Client: The target is an archaeal CDC48 N-terminal subdomain-containing protein from the TACK group, possibly just one domain of it.

Target sequence: MFDPISFIVGLPIKESKEKRSITLDSYAMTLLGVKEGDVVYATKGERFGILYSPEIELRVIGALPQDKGKKIVRLTSDVEEFRPGDTILVYTKS

Starting antibody Fv, numbered sequentially along each chain: VH: QVQLVQSGAEVKKPGSSVKVSCKASGGTFSNHVMSWVRQAPGQGLEWMGGILPSSGTTNYAQKFQGRVTITADESTSTAYMELSSLRSEDTAVYYCARYRRKKIGNNPYNTPALGIWGQGTTVTVSS VL: QSALTQPASVSASPGQSITISCTGTSSDVGRYIVVSWYQQHPGKAPKLLIFDNSKRASGVSHRFSGSKSGNTASLTISGLQAEDEADYYCASFNRSPNEVFGTGTKVTVL

Predicted starting complex, target first:
């Protein structure tokens, strides 16, 4: 069982064939207990102690080199639930 | 099983204040966000504000800003709502309610649905 | 500020299905916002029926279902029964953040 992690949403991944996907670096994957191709869940961060947005399912892909070591994730362009600059909570389900 | 038990009915004069209590029994309190919702006779539900007891952080509807004060006492597992400068339009049933929680990993989080409601407290403001 | 818009009343005969709409702005009901539904019998506190747009609360009949499309959430009651006669409210927790209730719908079983 792994704790959720907060990330900032960066600009979308351009020219990707992947759908409904999120970039994670190897450190984030280790903390979440996932690898490329695995499923994670995401929701917009808390306001007033409440998770207030829908939970969405995303497939993990490897992070861009420029994002390594940063708390930035990128989404494929078909993920319209979040926008660049959003803080999101990313987690797994057993 | 958790219950929210509210204080009894009150009759108040215009210009006075009322303080309604809401005691949580049968479970935890401090990390549950709680809201206050009122309902005037024959009218719909109206959110007034809420509190996260562990931090004391409050959030008030704009309509009630300046007249409502929401507090919590962790030692007694009790939330309070005080409404000042009462008018006849404040005659209503006042409910406390708390949001559902779910675990993500080892961490519990509040989610946006009011899962448990108090029985309501009737406040009548008459001149 | 503004309540979510619901029809004032809906009626149908036992066994029929009804759908109650709940419409707001994108900030209140849009893609990023989940909707809940509450049932209130006269003189009683509201009771949670649906959360996260479509999930039934514990103990709630499968006759109740929820959905959301665009800026409109919907509650459907299938196999209408006399006990379903009540007021129904949608609600959302918006980006402000504020809890916003719908205007309410009285369901009458004919």

Consultant: All structures and binding effects here are computed predictions, not experimental findings.

Client: The first trial pairs heavy G50M with light V34L. What happens?

Consultant: Heavy Gly50 grazes target Phe48, and light Val34 rests on target Pro54. The pair is predicted to strengthen binding and becomes the running best. Methionine packs against target Phe48 and leucine adds target Ser53, so either may fill spare room. I always mark antibody residues heavy or light; other numbered residues are the target's.

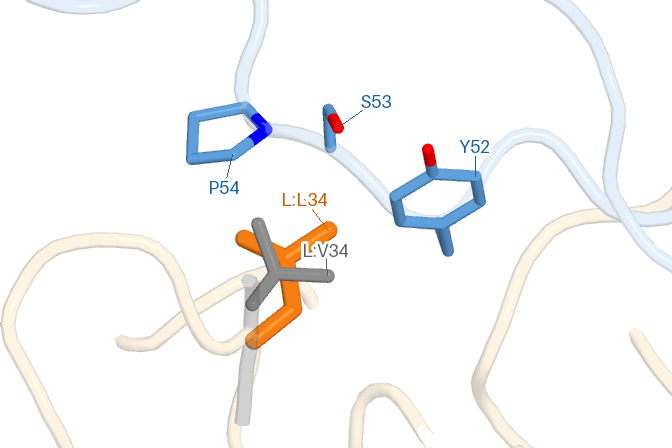
Light V34L beside target Tyr52, Ser53 and Pro54, with the old side chain gray, the new orange and the target blue. In every panel, a dashed line is a polar contact in that particular model; the description keeps to bonds found in a majority of the models.

Client: What about heavy K102R and N110S with light R31G and N53D?

Consultant: Heavy Lys102 skims Leu51, Glu55 and Tyr91; heavy Asn110 touches Ile50 and hydrogen-bonds to Gly49 and Leu51. Neither light residue has a steady contact. This variant is expected to be a stronger binder, and all four edits carry forward. Heavy Arg102 lies against Leu51 and salt-bridges Glu55, heavy Ser110 pairs backbones with Gly49 and Leu51, and the light Gly31 backbone bonds to Lys44. Charge and backbone pairing may both contribute.

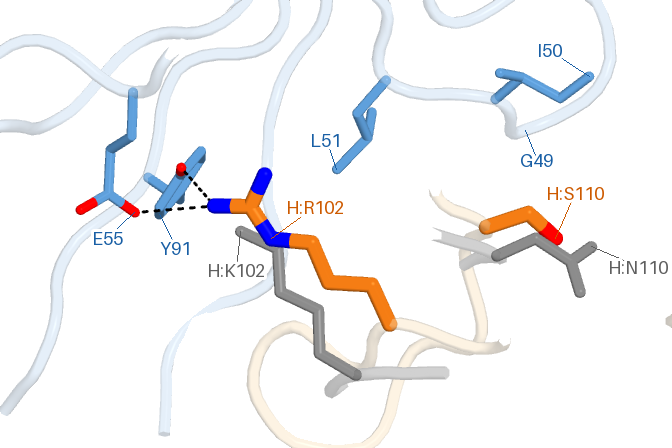
Heavy N110S and K102R with target Gly49, Ile50, Leu51 and Glu55.

Client: And light S27T with light G31D?

Consultant: The serine brushes Arg83, and the glycine backbone bonds to Lys44. The change is predicted to be harmless but no improvement, so the running best stays. Aspartate keeps that bond and adds salt bridges to Lys44 and Arg83, while threonine loses contact. Exposed salt bridges may barely repay the cost of shedding water.

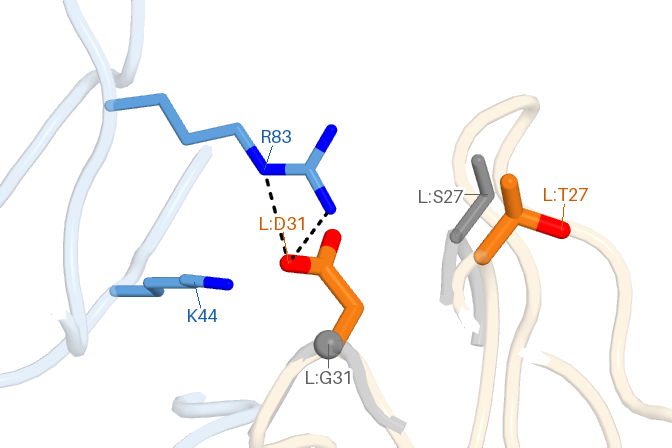
Light G31D and S27T with target Lys44 and Arg83.

Client: How do heavy L52I and Y99W fare?

Consultant: The leucine sits against Phe48, the tyrosine against Ile50. Replacing them is predicted to weaken binding greatly, and neither edit stays. No reliable pose emerges, so crowding by tryptophan is only a guess.

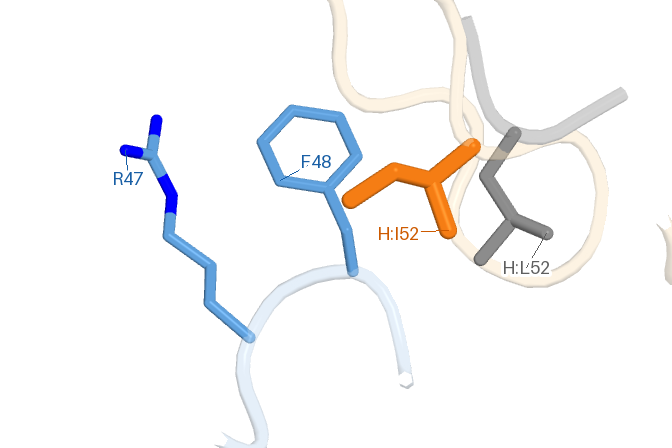
Heavy L52I laid onto the earlier pose, near target Arg47 and Phe48.

Client: Next come heavy G105F and S110E with light S26G and L34Y.

Consultant: Heavy Gly105 grazes Met1, and heavy Ser110 pairs with Gly49 and Leu51. The light Ser26 backbone bonds to Arg83, while light Leu34 covers Tyr52 through Pro54. This set is predicted to be very harmful and is dropped. Phenylalanine reaches Pro4 and Tyr91, and glutamate and tyrosine preserve their predecessors' contacts. The Arg83 bond disappears, however, and light Ile33 leaves Lys44, perhaps loosening that light-chain loop.

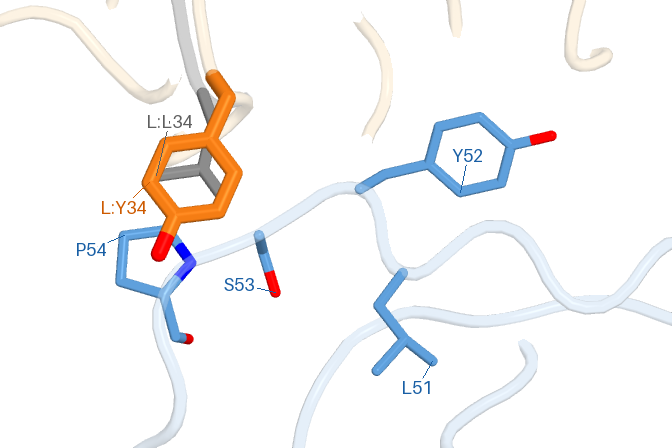
Light L34Y beside target Leu51 through Pro54.

Client: What do light Y32S and F93M do?

Consultant: The tyrosine lies against Glu80 and Glu81, the phenylalanine against Tyr52. A much weaker binder is expected, so the running best holds. Serine retains only Glu81, and methionine shifts to Ile50. Removing two aromatic rings probably sacrifices broad packing surfaces.

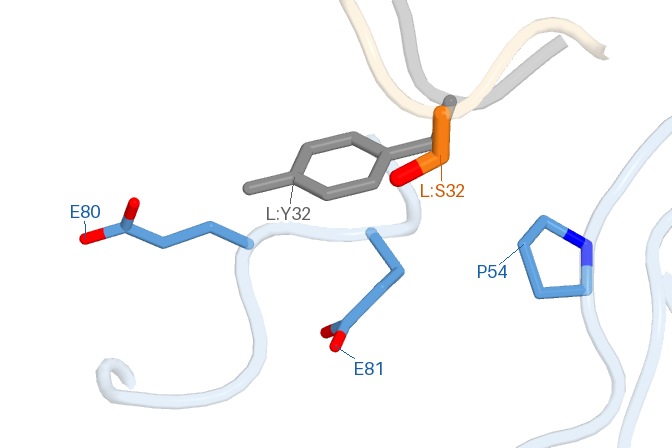
Light Y32S with target Pro54, Glu80 and Glu81.

Client: Suppose heavy G105L comes with light S27T?

Consultant: The original residues only brush Met1 and Arg83, respectively. Binding is predicted to weaken sharply, and the pair is set aside without a dependable pose. Light S27T is tolerated in the third trial, so suspicion falls on leucine: the heavy loop may need glycine's flexibility.

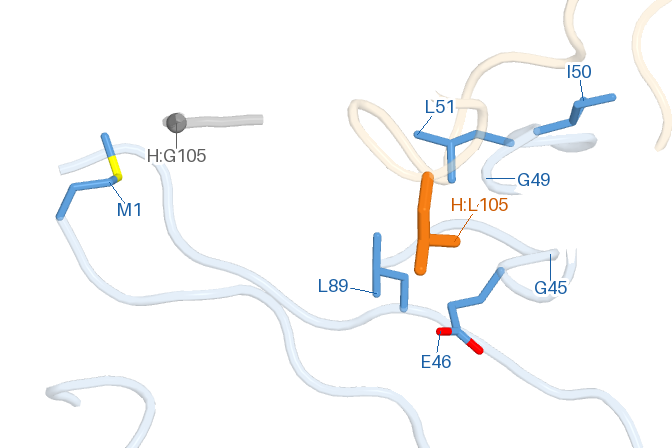
Heavy G105L laid onto the earlier pose, with target residues including Met1, Glu46 and Leu51.

Client: What of heavy S110N, a reversion, with light F93Y?

Consultant: The serine pairs with Gly49 and Leu51, and the phenylalanine meets Tyr52. These edits are predicted to be very harmful and are not kept. Asparagine preserves the backbone pairing, but tyrosine only skims Ile50, and heavy Arg102 and heavy Ile104 lose Leu51. Either larger side chain could disturb the fit.

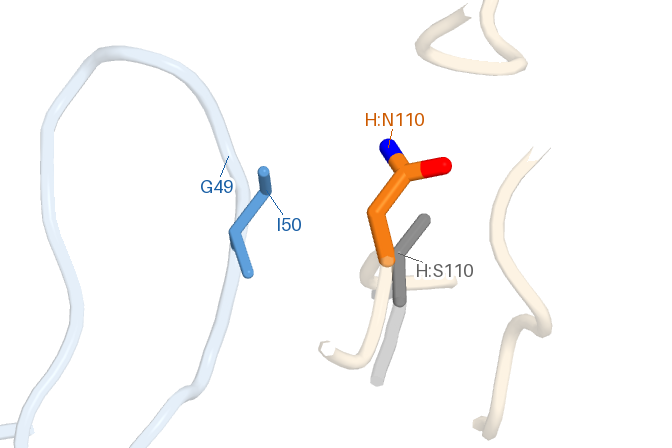
Heavy S110N beside target Gly49 and Ile50.

Client: And light S26V with light L34I?

Consultant: The serine backbone bonds to Arg83, and the leucine spans Tyr52 through Pro54. This variant is expected to be a far weaker binder and is discarded. Isoleucine keeps leucine's contacts, but the Arg83 bond and light Ile33's contact with Lys44 vanish. The same losses accompany light S26G, suggesting that serine supports this loop.

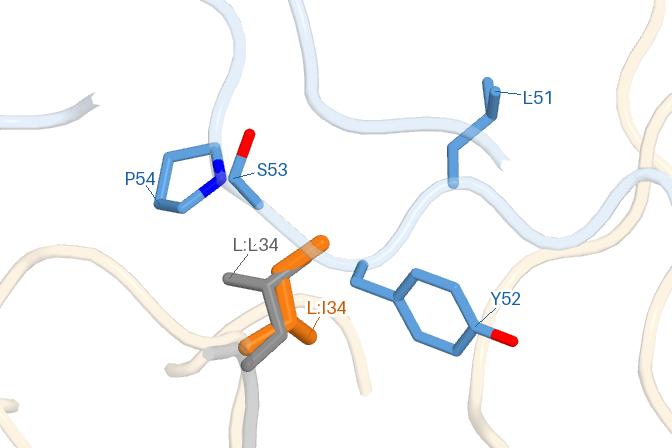
Light L34I beside target Leu51 through Pro54.

Client: How about heavy N106R with light L34S?

Consultant: The asparagine has no steady partner; the leucine covers Tyr52 through Pro54 and pairs backbones with Tyr52. Together the edits are predicted to be helpful, giving a new running best. Arginine salt-bridges Asp3. Serine gives up packing but keeps the pairing and adds a hydrogen bond to the Tyr52 backbone. Either new polar contact could explain the gain.

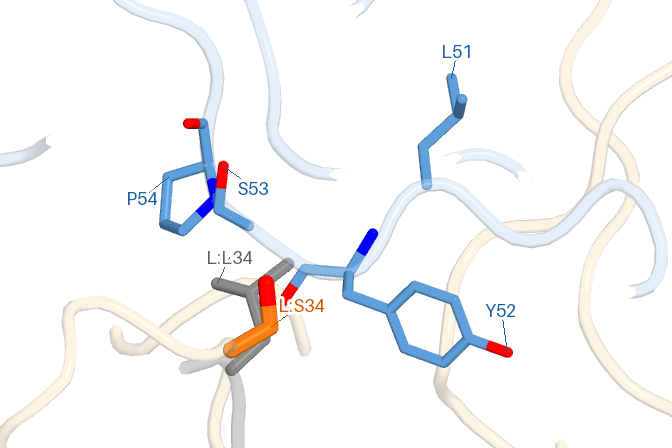
Light L34S beside target Leu51 through Pro54.

Client: What follows from heavy Y99F and light Y32I?

Consultant: Heavy Tyr99 touches Ile50, while light Tyr32 now nestles among Ser53, Pro54, Ile56, Glu81 and Phe82. The pair is predicted to weaken binding severely and is dropped. There is no trustworthy pose to interpret, though the heavy tyrosine's hydroxyl or the light tyrosine's ring may matter.

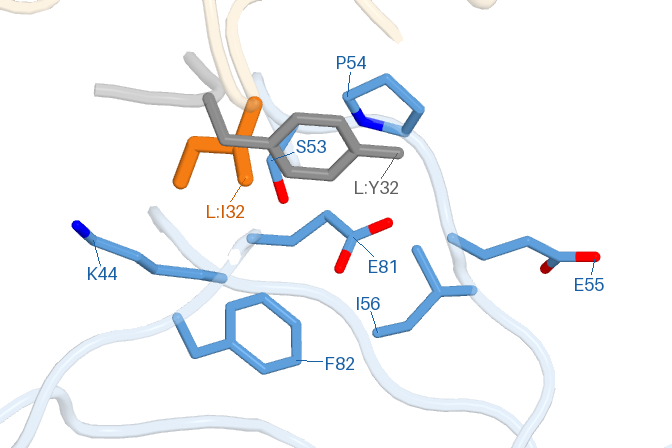
Light Y32I with target residues including Pro54, Ile56, Glu81 and Phe82.

Client: Take heavy V33Y and P112T.

Consultant: Both original residues contact Ile50, and the proline also meets Leu51 and Tyr52. A far weaker binder is expected, leaving the running best unchanged. Its placement is uncertain; tyrosine might crowd the site, or losing proline might slacken the loop.

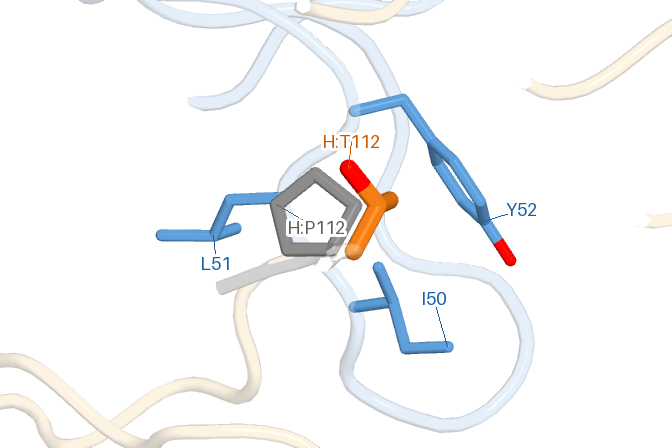
Heavy P112T laid onto the earlier pose, beside target Ile50, Leu51 and Tyr52.

Client: What about heavy M50W, T57W and S110Y with light I33L?

Consultant: Heavy Met50 and heavy Thr57 touch Phe48, heavy Ser110 pairs with Gly49 and Leu51, and light Ile33 meets Lys44. The combination is predicted to be harmful and is not adopted. The new heavy residues keep those contacts, while leucine moves to Tyr52. Heavy Asn59 loses Phe48 and heavy Pro112 loses Ile50, so the added bulk may displace neighbours.

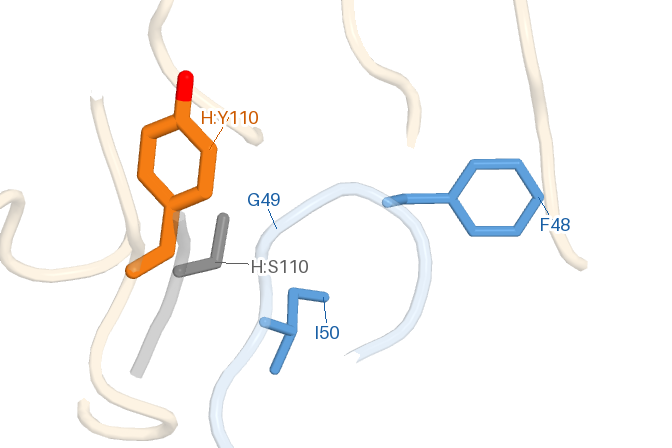
Heavy S110Y beside target Phe48, Gly49 and Ile50.

Client: And light F93Y with light P97Y?

Consultant: Both starting side chains rest on Tyr52, the phenylalanine also on Ile50. Binding is predicted to weaken greatly, so neither edit stays. Those contacts persist and light Tyr97 adds Glu46, although light Ser96 loses its backbone bond to Arg47. The contacts hardly explain so large a drop.

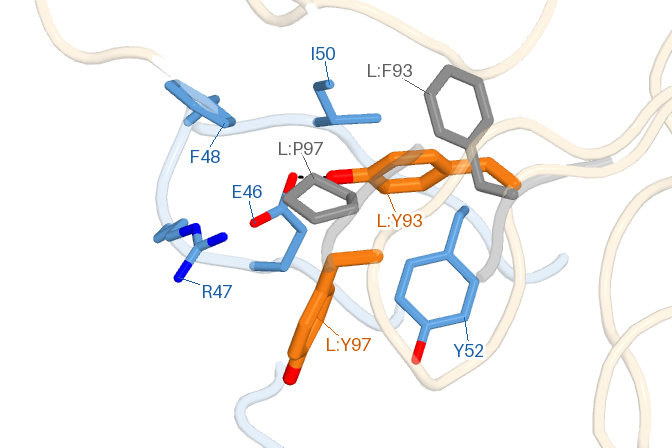
Light P97Y and F93Y with target Glu46, Arg47, Ile50 and Tyr52.

Client: How does heavy P112L do with light G31L, D52H and R95H?

Consultant: The proline covers Ile50 through Tyr52. In the light chain, the glycine bonds to Lys44, the aspartate touches Pro54 and the arginine grazes Arg47, all on the target. The set is predicted to be very harmful and is discarded. Without a credible pose the cause is unclear, though replacing proline and glycine could reshape both loops.

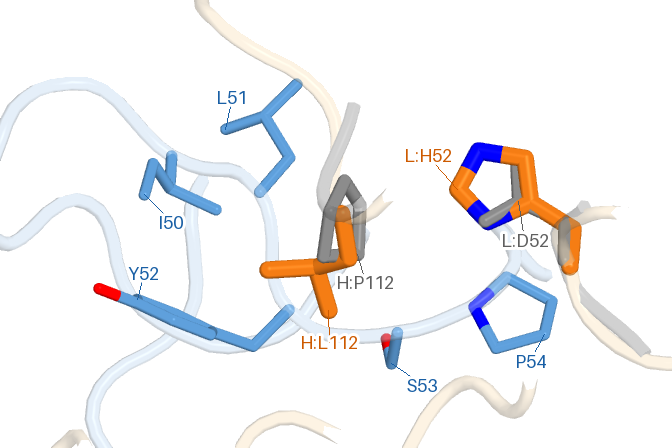
Heavy P112L and light D52H laid onto the earlier pose, along target Ile50 through Pro54.

Client: What happens with heavy Y99H and I104V?

Consultant: The tyrosine contacts Ile50; the isoleucine contacts Pro4 and Tyr91. This is expected to be a much weaker binder and is not kept. Valine adds Leu51 and Leu89, but histidine loses Ile50, and heavy Arg102 loses its bonds to Glu55 and Tyr91. Those losses probably outweigh the extra packing.

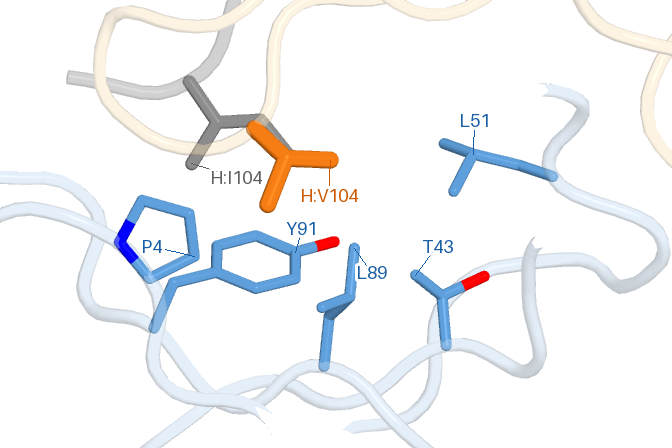
Heavy I104V with target Pro4, Leu51, Leu89 and Tyr91.

Client: And heavy G105K with light G30Q?

Consultant: Heavy Gly105 skims Met1 and Phe2, and the light Gly30 backbone bonds to Arg83. The edits are predicted to weaken binding sharply, so the running best stands. No pose is convincing; either loop may need a turn that glycine makes most easily.

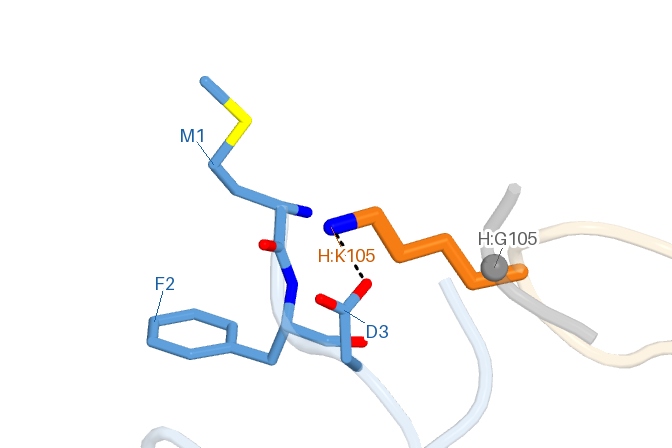
Heavy G105K near target Met1, Phe2 and Asp3.

Client: Which design is best overall?

Consultant: The one from the tenth trial, expected to be a far stronger binder than the start. It carries heavy G50M, K102R, N106R and N110S, plus light R31G, V34S and N53D.

Final sequence: VH: QVQLVQSGAEVKKPGSSVKVSCKASGGTFSNHVMSWVRQAPGQGLEWMGMILPSSGTTNYAQKFQGRVTITADESTSTAYMELSSLRSEDTAVYYCARYRRRKIGRNPYSTPALGIWGQGTTVTVSS VL: QSALTQPASVSASPGQSITISCTGTSSDVGGYISVSWYQQHPGKAPKLLIFDDSKRASGVSHRFSGSKSGNTASLTISGLQAEDEADYYCASFNRSPNEVFGTGTKVTVL

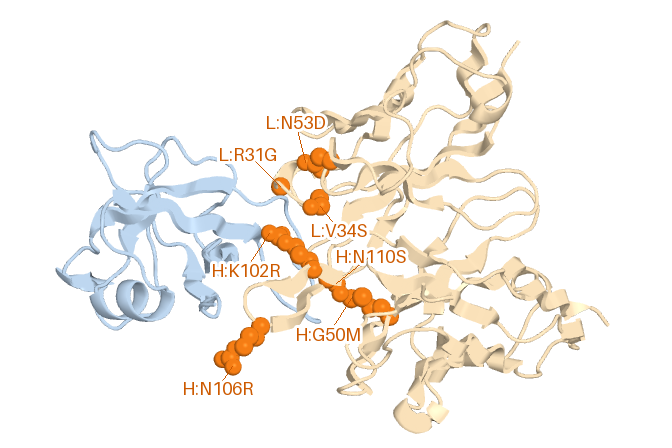
The final complex, with the target pale blue, the binder pale orange and side chains differing from the start as orange spheres.

Client: What does this target want from a binder?

Consultant: The predictions favor hydrophobic packing and backbone pairing along target Phe48 through Tyr52. Heavy Val33, Met50, Tyr99 and Pro112 and light Phe93 supply packing, while small serines at heavy 110 and light 34 pair with the backbone. Around that core, they favor arginines at heavy 102 and 106 facing target Glu55 and Asp3, heavy Ile104 and heavy Tyr109 against target Pro4, and aromatic light Tyr32 near target Pro54 and Phe82.

Because the edits come in groups, these individual preferences are inferences. Still, the predictions favor keeping heavy Gly105 and light Ser26, and they disfavor replacing heavy Tyr99, heavy Pro112, light Tyr32 or light Phe93, or piling large rings around target Phe48 and Ile50.